Client: Which surface of the target does this nanobody cover? The target is an XRE family transcriptional regulator from Pseudomonadota.

Target sequence: MANKLTIPAELPDENDLRAVLAYNMRLFRVNKGWSQEELARQCGLDRTYVSAIERKRWNIALSNIEKMANALGIPAYELLLPPQARLAMMSQNI

Starting nanobody: EVQLVESGGGLVQAGGSLRLSCAASGFTSVIYDTGWYRQAPGKQRVVVASIFYVGTTKYSNSVKGRFTISRDNAKNTVYLQMNSLKPEDTAVYYCAKRTFTITMAGYSSETYWGQGTQVTVSS

The two are predicted to dock like this:
Amino acid sequence: MANKLTIPAELPDENDLRAVLAYNMRLFRVNKGWSQEELARQCGLDRTYVSAIERKRWNIALSNIEKMANALGIPAYELLLPPQARLAMMSQNI
Amino acid sequence: EVQLVESGGGLVQAGGSLRLSCAASGFTSVIYDTGWYRQAPGKQRVVVASIFYVGTTKYSNSVKGRFTISRDNAKNTVYLQMNSLKPEDTAVYYCAKRTFTITMAGYSSETYWGQGTQVTVSS
Repeated sequence: MANKLTIPAELPDENDLRAVLAYNMRLFRVNKGWSQEELARQCGLDRTYVSAIERKRWNIALSNIEKMANALGIPAYELLLPPQARLAMMSQNI
Repeated sequence: EVQLVESGGGLVQAGGSLRLSCAASGFTSVIYDTGWYRQAPGKQRVVVASIFYVGTTKYSNSVKGRFTISRDNAKNTVYLQMNSLKPEDTAVYYCAKRTFTITMAGYSSETYWGQGTQVTVSS
């Protein structure tokens, strides 16, 4: 099983901001075909830092959220938006 | 320039298997769905299988248990594994990708289509 480029199996607890961030980072980098190392390279962050965020072990500075969002090509607030809320919005726009 | 290219179609005996591929290039969106559609002669194009941006899948009743949609994100490729094929599965199969962009009013979407690949199942 190739865990490095797989979408998370479970949706996060939408009231847990660290879980939401970790989920969205992994989801969006995987959707671009990026490893943790590739995301880190694109952001100018250390791969171990990216890994720690995805494991929900860090409070992250807003500037680092901005760096990741810029690399992914999305507004920074999308990293903090629960995927459940995004799914609801996507249904309305169909 | 965005592009979707299907491959893997062909002629196969009933009960056989095929794997279709849909290779994507030029896309930059991280929020997208991908689906396989098919169009039999004289009929409308209908959805067969979908894989959503969060990785969940949905299948038409006619293919549940026989077809599997999957993604290889490193290759930007979506697959349709078709097992236990029947003559009624004969159709042109199309890959479609629906991308979303964030607007002030919410999300807007755009759908892109591949050229199609012929699948013919003989009895």

Consultant: It covers a mostly helical surface, where the target's hydrophobic L27, F28, L87 and M90 lie alongside polar N31 and charged E78 and R86. All structures and outcomes here are computed, not measured. Numbering runs sequentially along each chain and follows no antibody scheme.

Client: The first candidate is Y32L, in CDR1, where the tyrosine rests against target N31 and hydrogen-bonds to its backbone. What does this do to binding?

Consultant: It impairs predicted binding, so the start remains the current lead. No reliable pose emerges, possibly because leucine lacks the tyrosine's reach and hydroxyl.

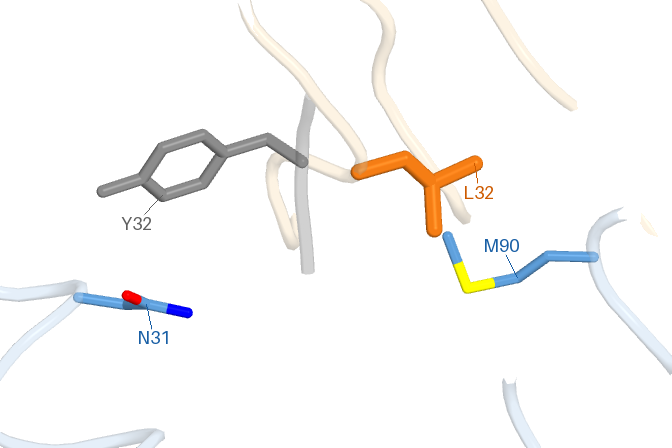
Y32L on the earlier pose near target N31 and M90, with the old side chain gray, the new one orange and target residues blue. Here and below, any dashes link polar atoms that lie close in one sampled model; only those that persist from model to model count as bonds in the text.

Client: In CDR3, I102 touches target P75 and E78, while Y107 hydrogen-bonds to target E78, R86 and N93 and lies against M89. Do I102L and Y107R strengthen or weaken the complex?

Consultant: They strengthen the modelled complex, and both carry forward. Binder L102 meets target I74 and E78, and R107 forms a salt bridge with E78. That pairing plausibly outweighs the nearby positive charge of target R86, though neither substitution is tested alone.

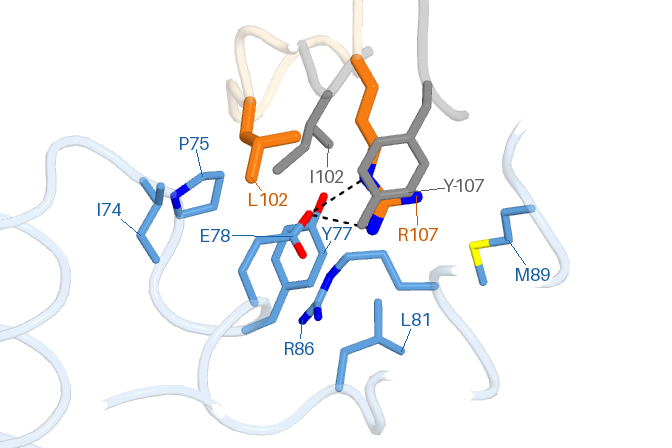
Y107R and I102L beside target I74, E78 and R86.

Client: Binder V30, in CDR1, touches target F28, K32 and L72, and its backbone bonds to N31. R98, in CDR3, bonds to the backbone of target S91 and N93 and touches I94. Is V30F with R98H a downgrade?

Consultant: Yes, a large predicted downgrade, with no dependable pose. Phenylalanine may crowd its site, or histidine may be too short for those bonds.

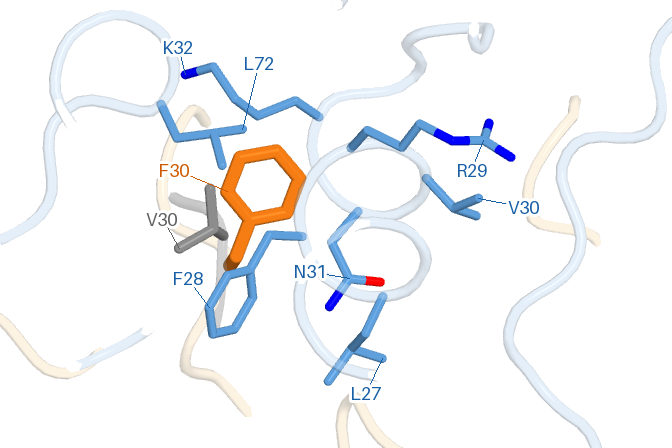
V30F on the earlier pose near target F28, N31, K32 and L72.

Client: G55, in CDR2, grazes target I7, and binder R98 still holds the backbone of target S91 and N93. Could G55D with R98K cost the binder some grip?

Consultant: Yes, the predicted grip loosens greatly, and the placement is uncertain. Aspartate may put a charge beside a hydrophobic residue, while lysine offers fewer hydrogen-bond donors than arginine.

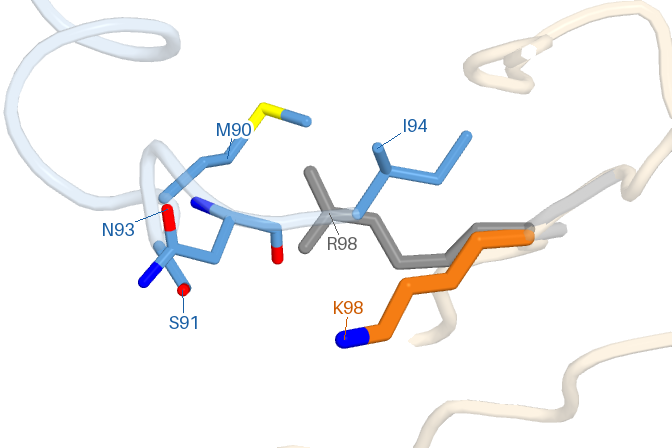
R98K on the earlier pose near target S91, N93 and I94.

Client: Does G55F alone, at that same light contact with target I7, make the binder less effective?

Consultant: Yes, it is predicted to be less effective, with no trustworthy pose. Since both replacements appear in losing candidates, the loop may need glycine's small size or flexibility.

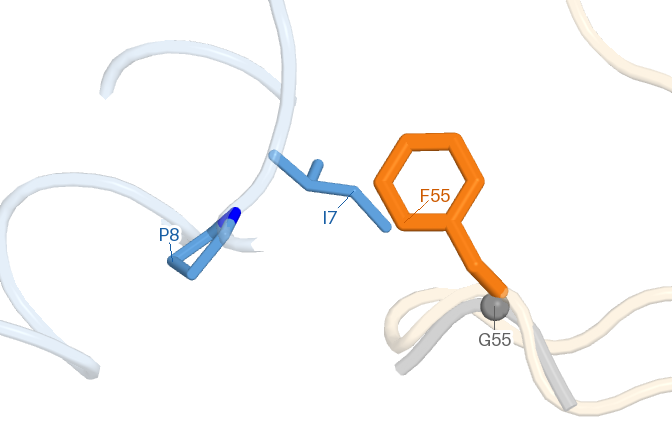
G55F on the earlier pose beside target I7 and P8.

Client: D33, in CDR1, lies against target I94. How does D33I compare with the current lead in affinity?

Consultant: It outperforms it in predicted affinity and becomes the current lead. I33 contacts target M90, and a hydrocarbon probably suits this greasy patch better than a carboxylate. The pose also shifts: binder S29 gains a hydrogen bond to target N31, and binder V30 moves from target F28 and K32 to target I7 and V30.

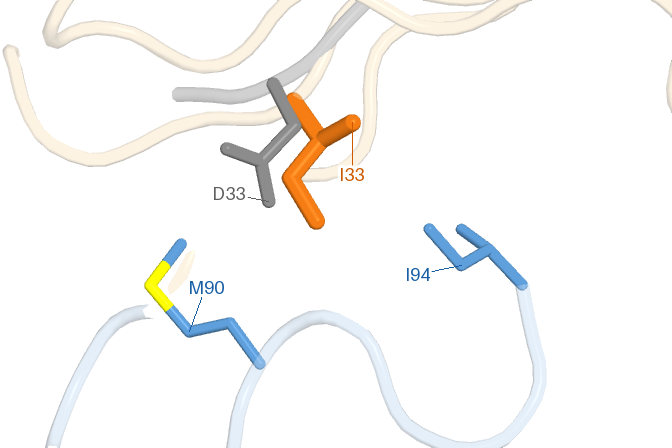
D33I near target M90 and I94, with the old binder laid onto the new pose.

Client: I31, in CDR1, now touches target L27, F28, N31 and M90. Y53, in CDR2, touches target L27, L87 and M90. Explain what I31T with Y53W does.

Consultant: The pair severely impairs predicted binding. T31 keeps target L27 and bonds to N31 but loses F28 and M90, while W53 trades target L27 for I7. Thinner hydrophobic coverage is a likely cause.

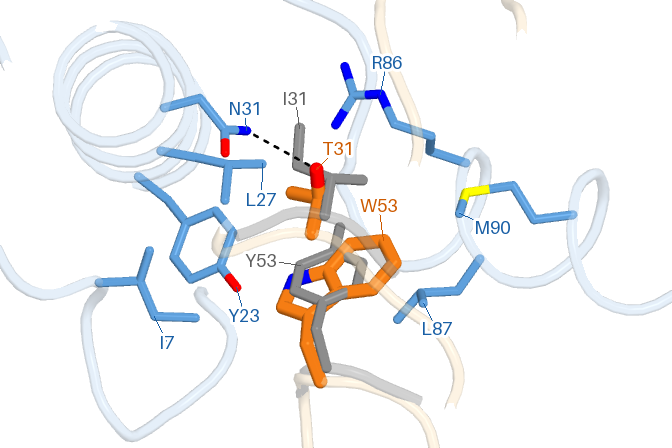
Y53W and I31T among target I7, L27, N31, L87 and M90.

Client: S29, in CDR1, bonds to target N31. M104, in CDR3, lies across target G73, I74 and P75, with a backbone-to-backbone bond to G73. Do S29L and M104S strengthen or weaken the complex?

Consultant: They weaken it sharply in the prediction. L29 only brushes target N31, and S104 retains just the backbone bond. Either the lost hydrogen bond or the lost packing could be responsible.

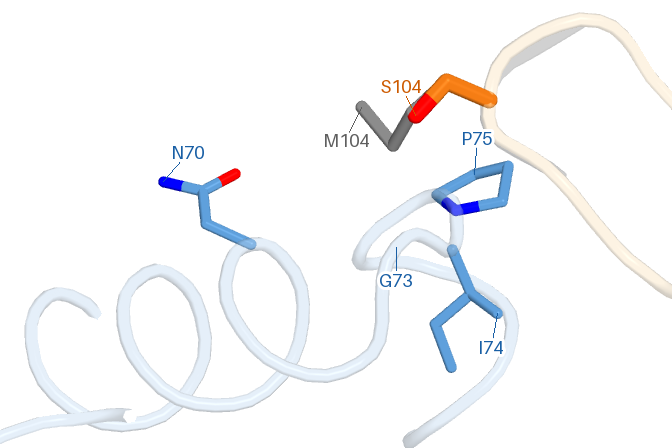
M104S beside target G73, I74 and P75.

Client: Binder V30 contacts target I7, V30 and N31, and binder L102 contacts target F28 and E78. Should V30Y with L102Q count as a downgrade?

Consultant: Yes, a predicted downgrade. Y30 keeps its backbone bond to target N31 but no longer packs there, and Q102 exchanges target F28 for I74. A polar amide may suit that largely hydrophobic site poorly, or tyrosine may be too bulky.

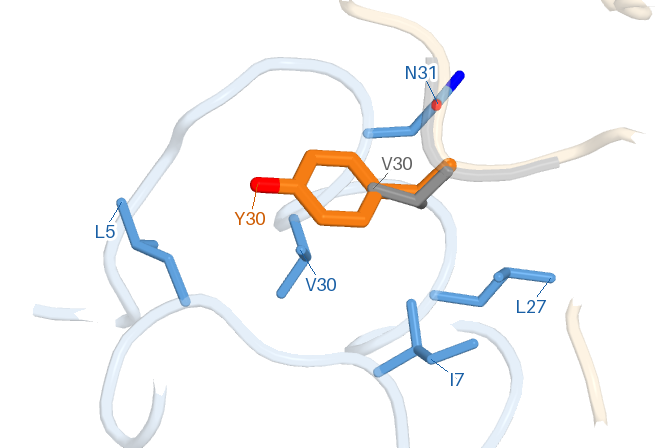
Binder V30Y near target I7, V30 and N31.

Client: Binder R98 now only skims target M90 and N93, while R107 pairs with target E78. Could R98P with R107Y cost some grip?

Consultant: Yes, the computed grip loosens greatly, leaving no credible pose. Tyrosine cannot form the salt bridge, and proline may distort the base of CDR3.

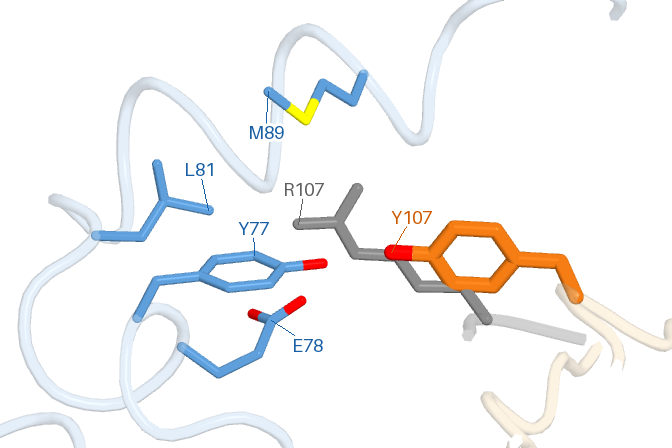
R107Y on the earlier pose near target E78 and M89.

Client: With binder R98 skimming those residues and M104 covering target G73 to P75, does R98K with M104T make binding less effective?

Consultant: No, it is predicted to be about equally effective, and the current lead stays. K98 bonds to the backbone of target N93, and T104 keeps the bond to target G73 and contact with I74.

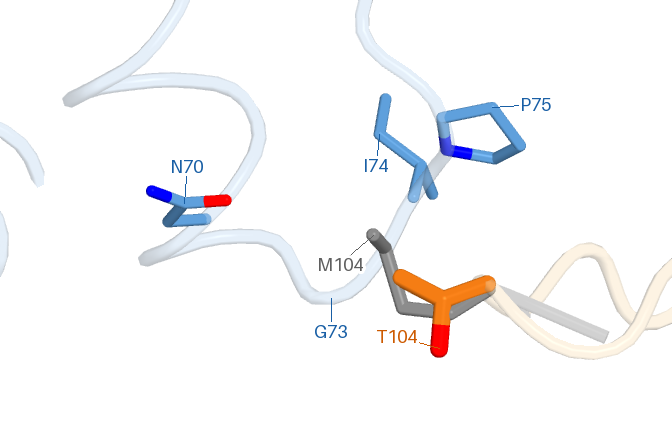
M104T beside target G73, I74 and P75.

Client: How does M104T alone, on that same target stretch, compare in affinity?

Consultant: Its predicted affinity closely matches the current lead's, and it is not adopted. The bond to target G73 and contact with I74 again persist, and may be enough. The comparison also suggests that R98K matters little in this pose.

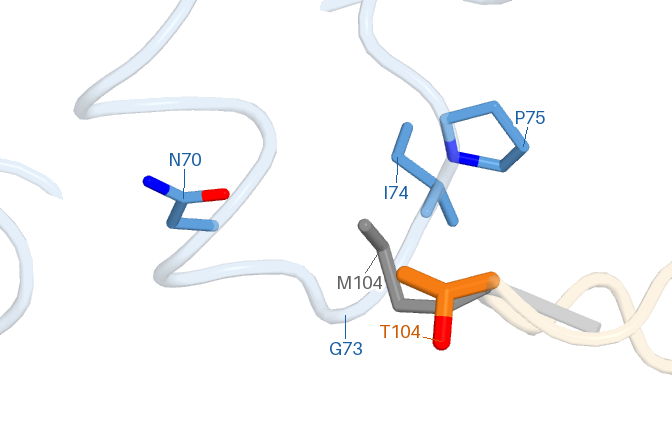
M104T near target N70, G73, I74 and P75.

Client: Binder I31 sits among target L27, F28, N31 and M90, and L102 meets target F28 and E78. What do I31Y and L102N do?

Consultant: They badly impair predicted binding. With no reliable pose, I can only infer that tyrosine is too large, asparagine too short and polar, or both.

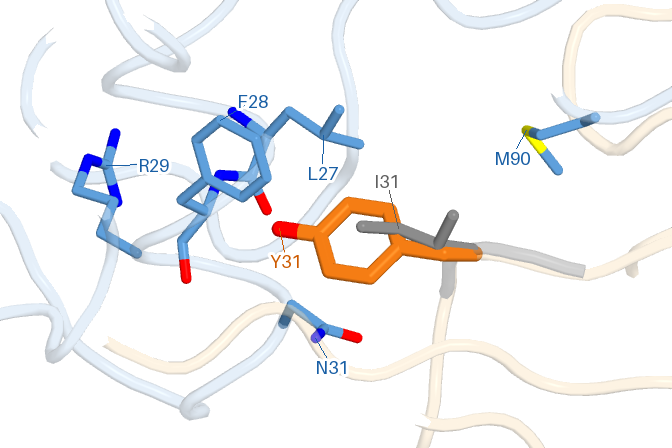
I31Y on the earlier pose among target L27, F28, N31 and M90.

Client: Another candidate changes that same isoleucine and the arginine skimming target M90 and N93. Does I31Q with R98K strengthen or weaken the complex?

Consultant: It weakens the modelled complex. Q31 retains only target L27, and K98 grazes target N93. Since R98K seems harmless alongside M104T, the lost isoleucine packing is the likelier cause.

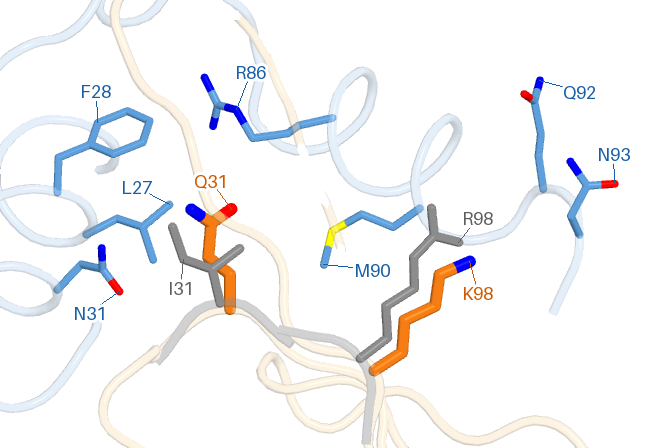
I31Q and R98K near target L27, F28, M90 and N93.

Client: In CDR3, F100 rests on target M90, and L102 on target F28 and E78. Is F100Y with L102I a downgrade?

Consultant: No, a predicted upgrade, and both enter the current lead. Y100 stays on target M90, while the restored I102 adds target I74 to F28 and E78. Isoleucine's branching may fit better, but the credit cannot be divided.

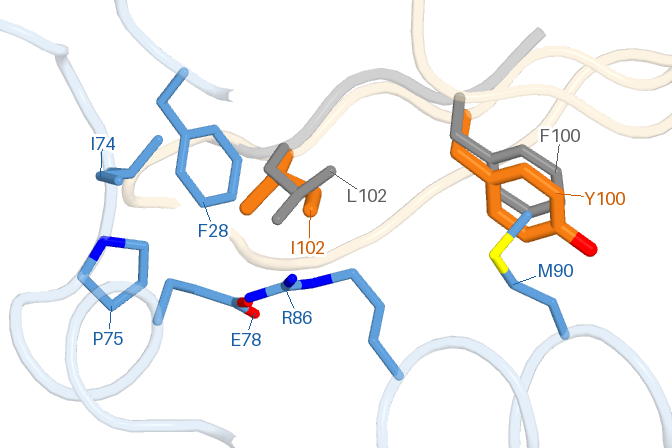
L102I and F100Y beside target F28, I74, E78 and M90.

Client: Binder S29 now just brushes target N31, while Y53 covers target L27, L87 and M90. Could S29L with Y53A cost some grip?

Consultant: Yes, the expected grip loosens greatly. L29 remains marginal, A53 scarcely reaches target I7, and binder V47 and F52 lose target I94. Removing the ring probably leaves a gap.

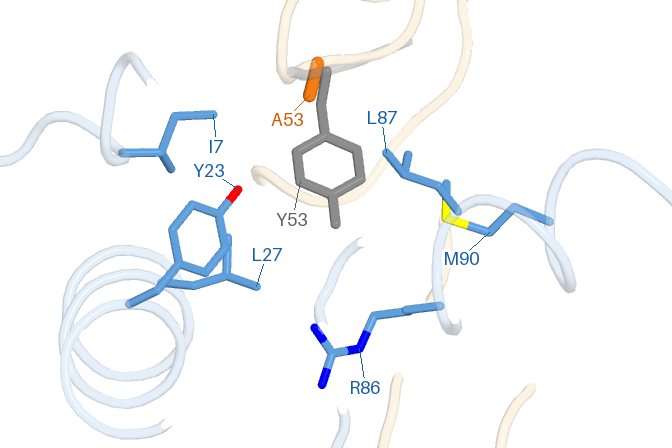
Y53A among target I7, L27, L87 and M90.

Client: Binder Y53 has those same partners, and I102 touches target F28, I74 and E78. Does Y53F with I102L make the binder less effective?

Consultant: Yes, less effective in the prediction. F53 keeps the ring's contacts and adds target I7, but L102 loses target I74 and framework V47 loses target I94. Those losses may explain it, as the contacts show no clear role for the missing hydroxyl.

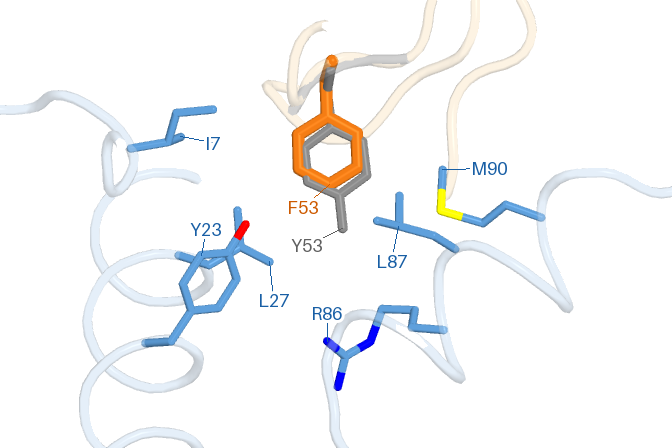
Y53F among target I7, L27, L87 and M90.

Client: Binder Y53 still covers that patch, and R107 pairs with target E78 and touches M89. How does Y53N with R107H compare in affinity?

Consultant: Its predicted affinity falls far short. N53 contacts only target I7, while H107 keeps target M89 but offers E78 a hydrogen bond in place of the salt bridge. Both losses plausibly contribute.

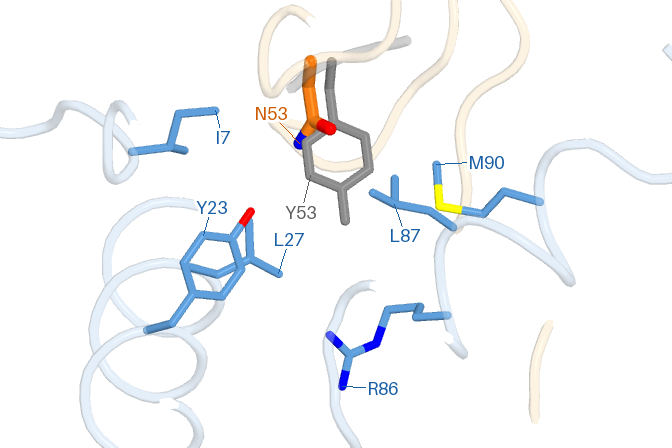
Y53N among target I7, L27, L87 and M90.

Client: Which design is best overall?

Consultant: The candidate from F100Y with L102I, which is predicted to bind far better than the start. Its net substitutions are D33I, F100Y and Y107R.

Final sequence: EVQLVESGGGLVQAGGSLRLSCAASGFTSVIYITGWYRQAPGKQRVVVASIFYVGTTKYSNSVKGRFTISRDNAKNTVYLQMNSLKPEDTAVYYCAKRTYTITMAGRSSETYWGQGTQVTVSS

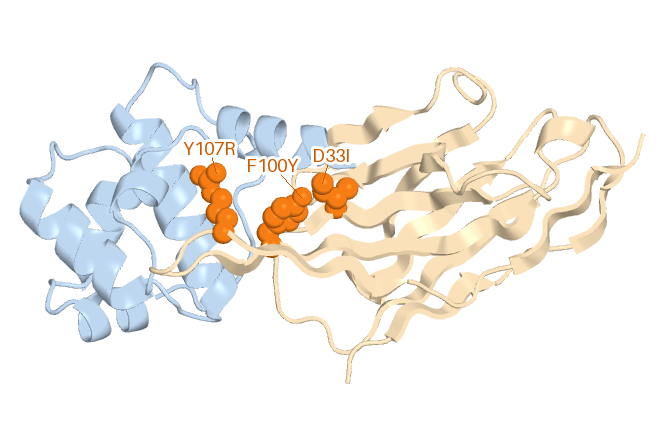
The final complex, with the target pale blue, the binder pale orange and side chains that differ from the start as orange spheres.

Client: What does this target want from a binder?

Consultant: The predictions favor closely fitted hydrophobic side chains over target L27, F28, L87, M90 and I94: isoleucines at binder positions 31 and 33, tyrosine at 53 and an aromatic ring at 100. They also favor isoleucine at 102, spanning target F28 and I74, and arginine at 107, opposite target E78. Binder V30 and M104 supply backbone bonds to target N31 and G73, with threonine tolerated at 104 and lysine apparently tolerated at 98.

They disfavor leucine at 32, replacing G55, polar residues at 31 or 102, bulky rings at 30 or 31, and losing the ring at 53. Many of these preferences rest on paired substitutions, so the overall pattern is firmer than any single assignment.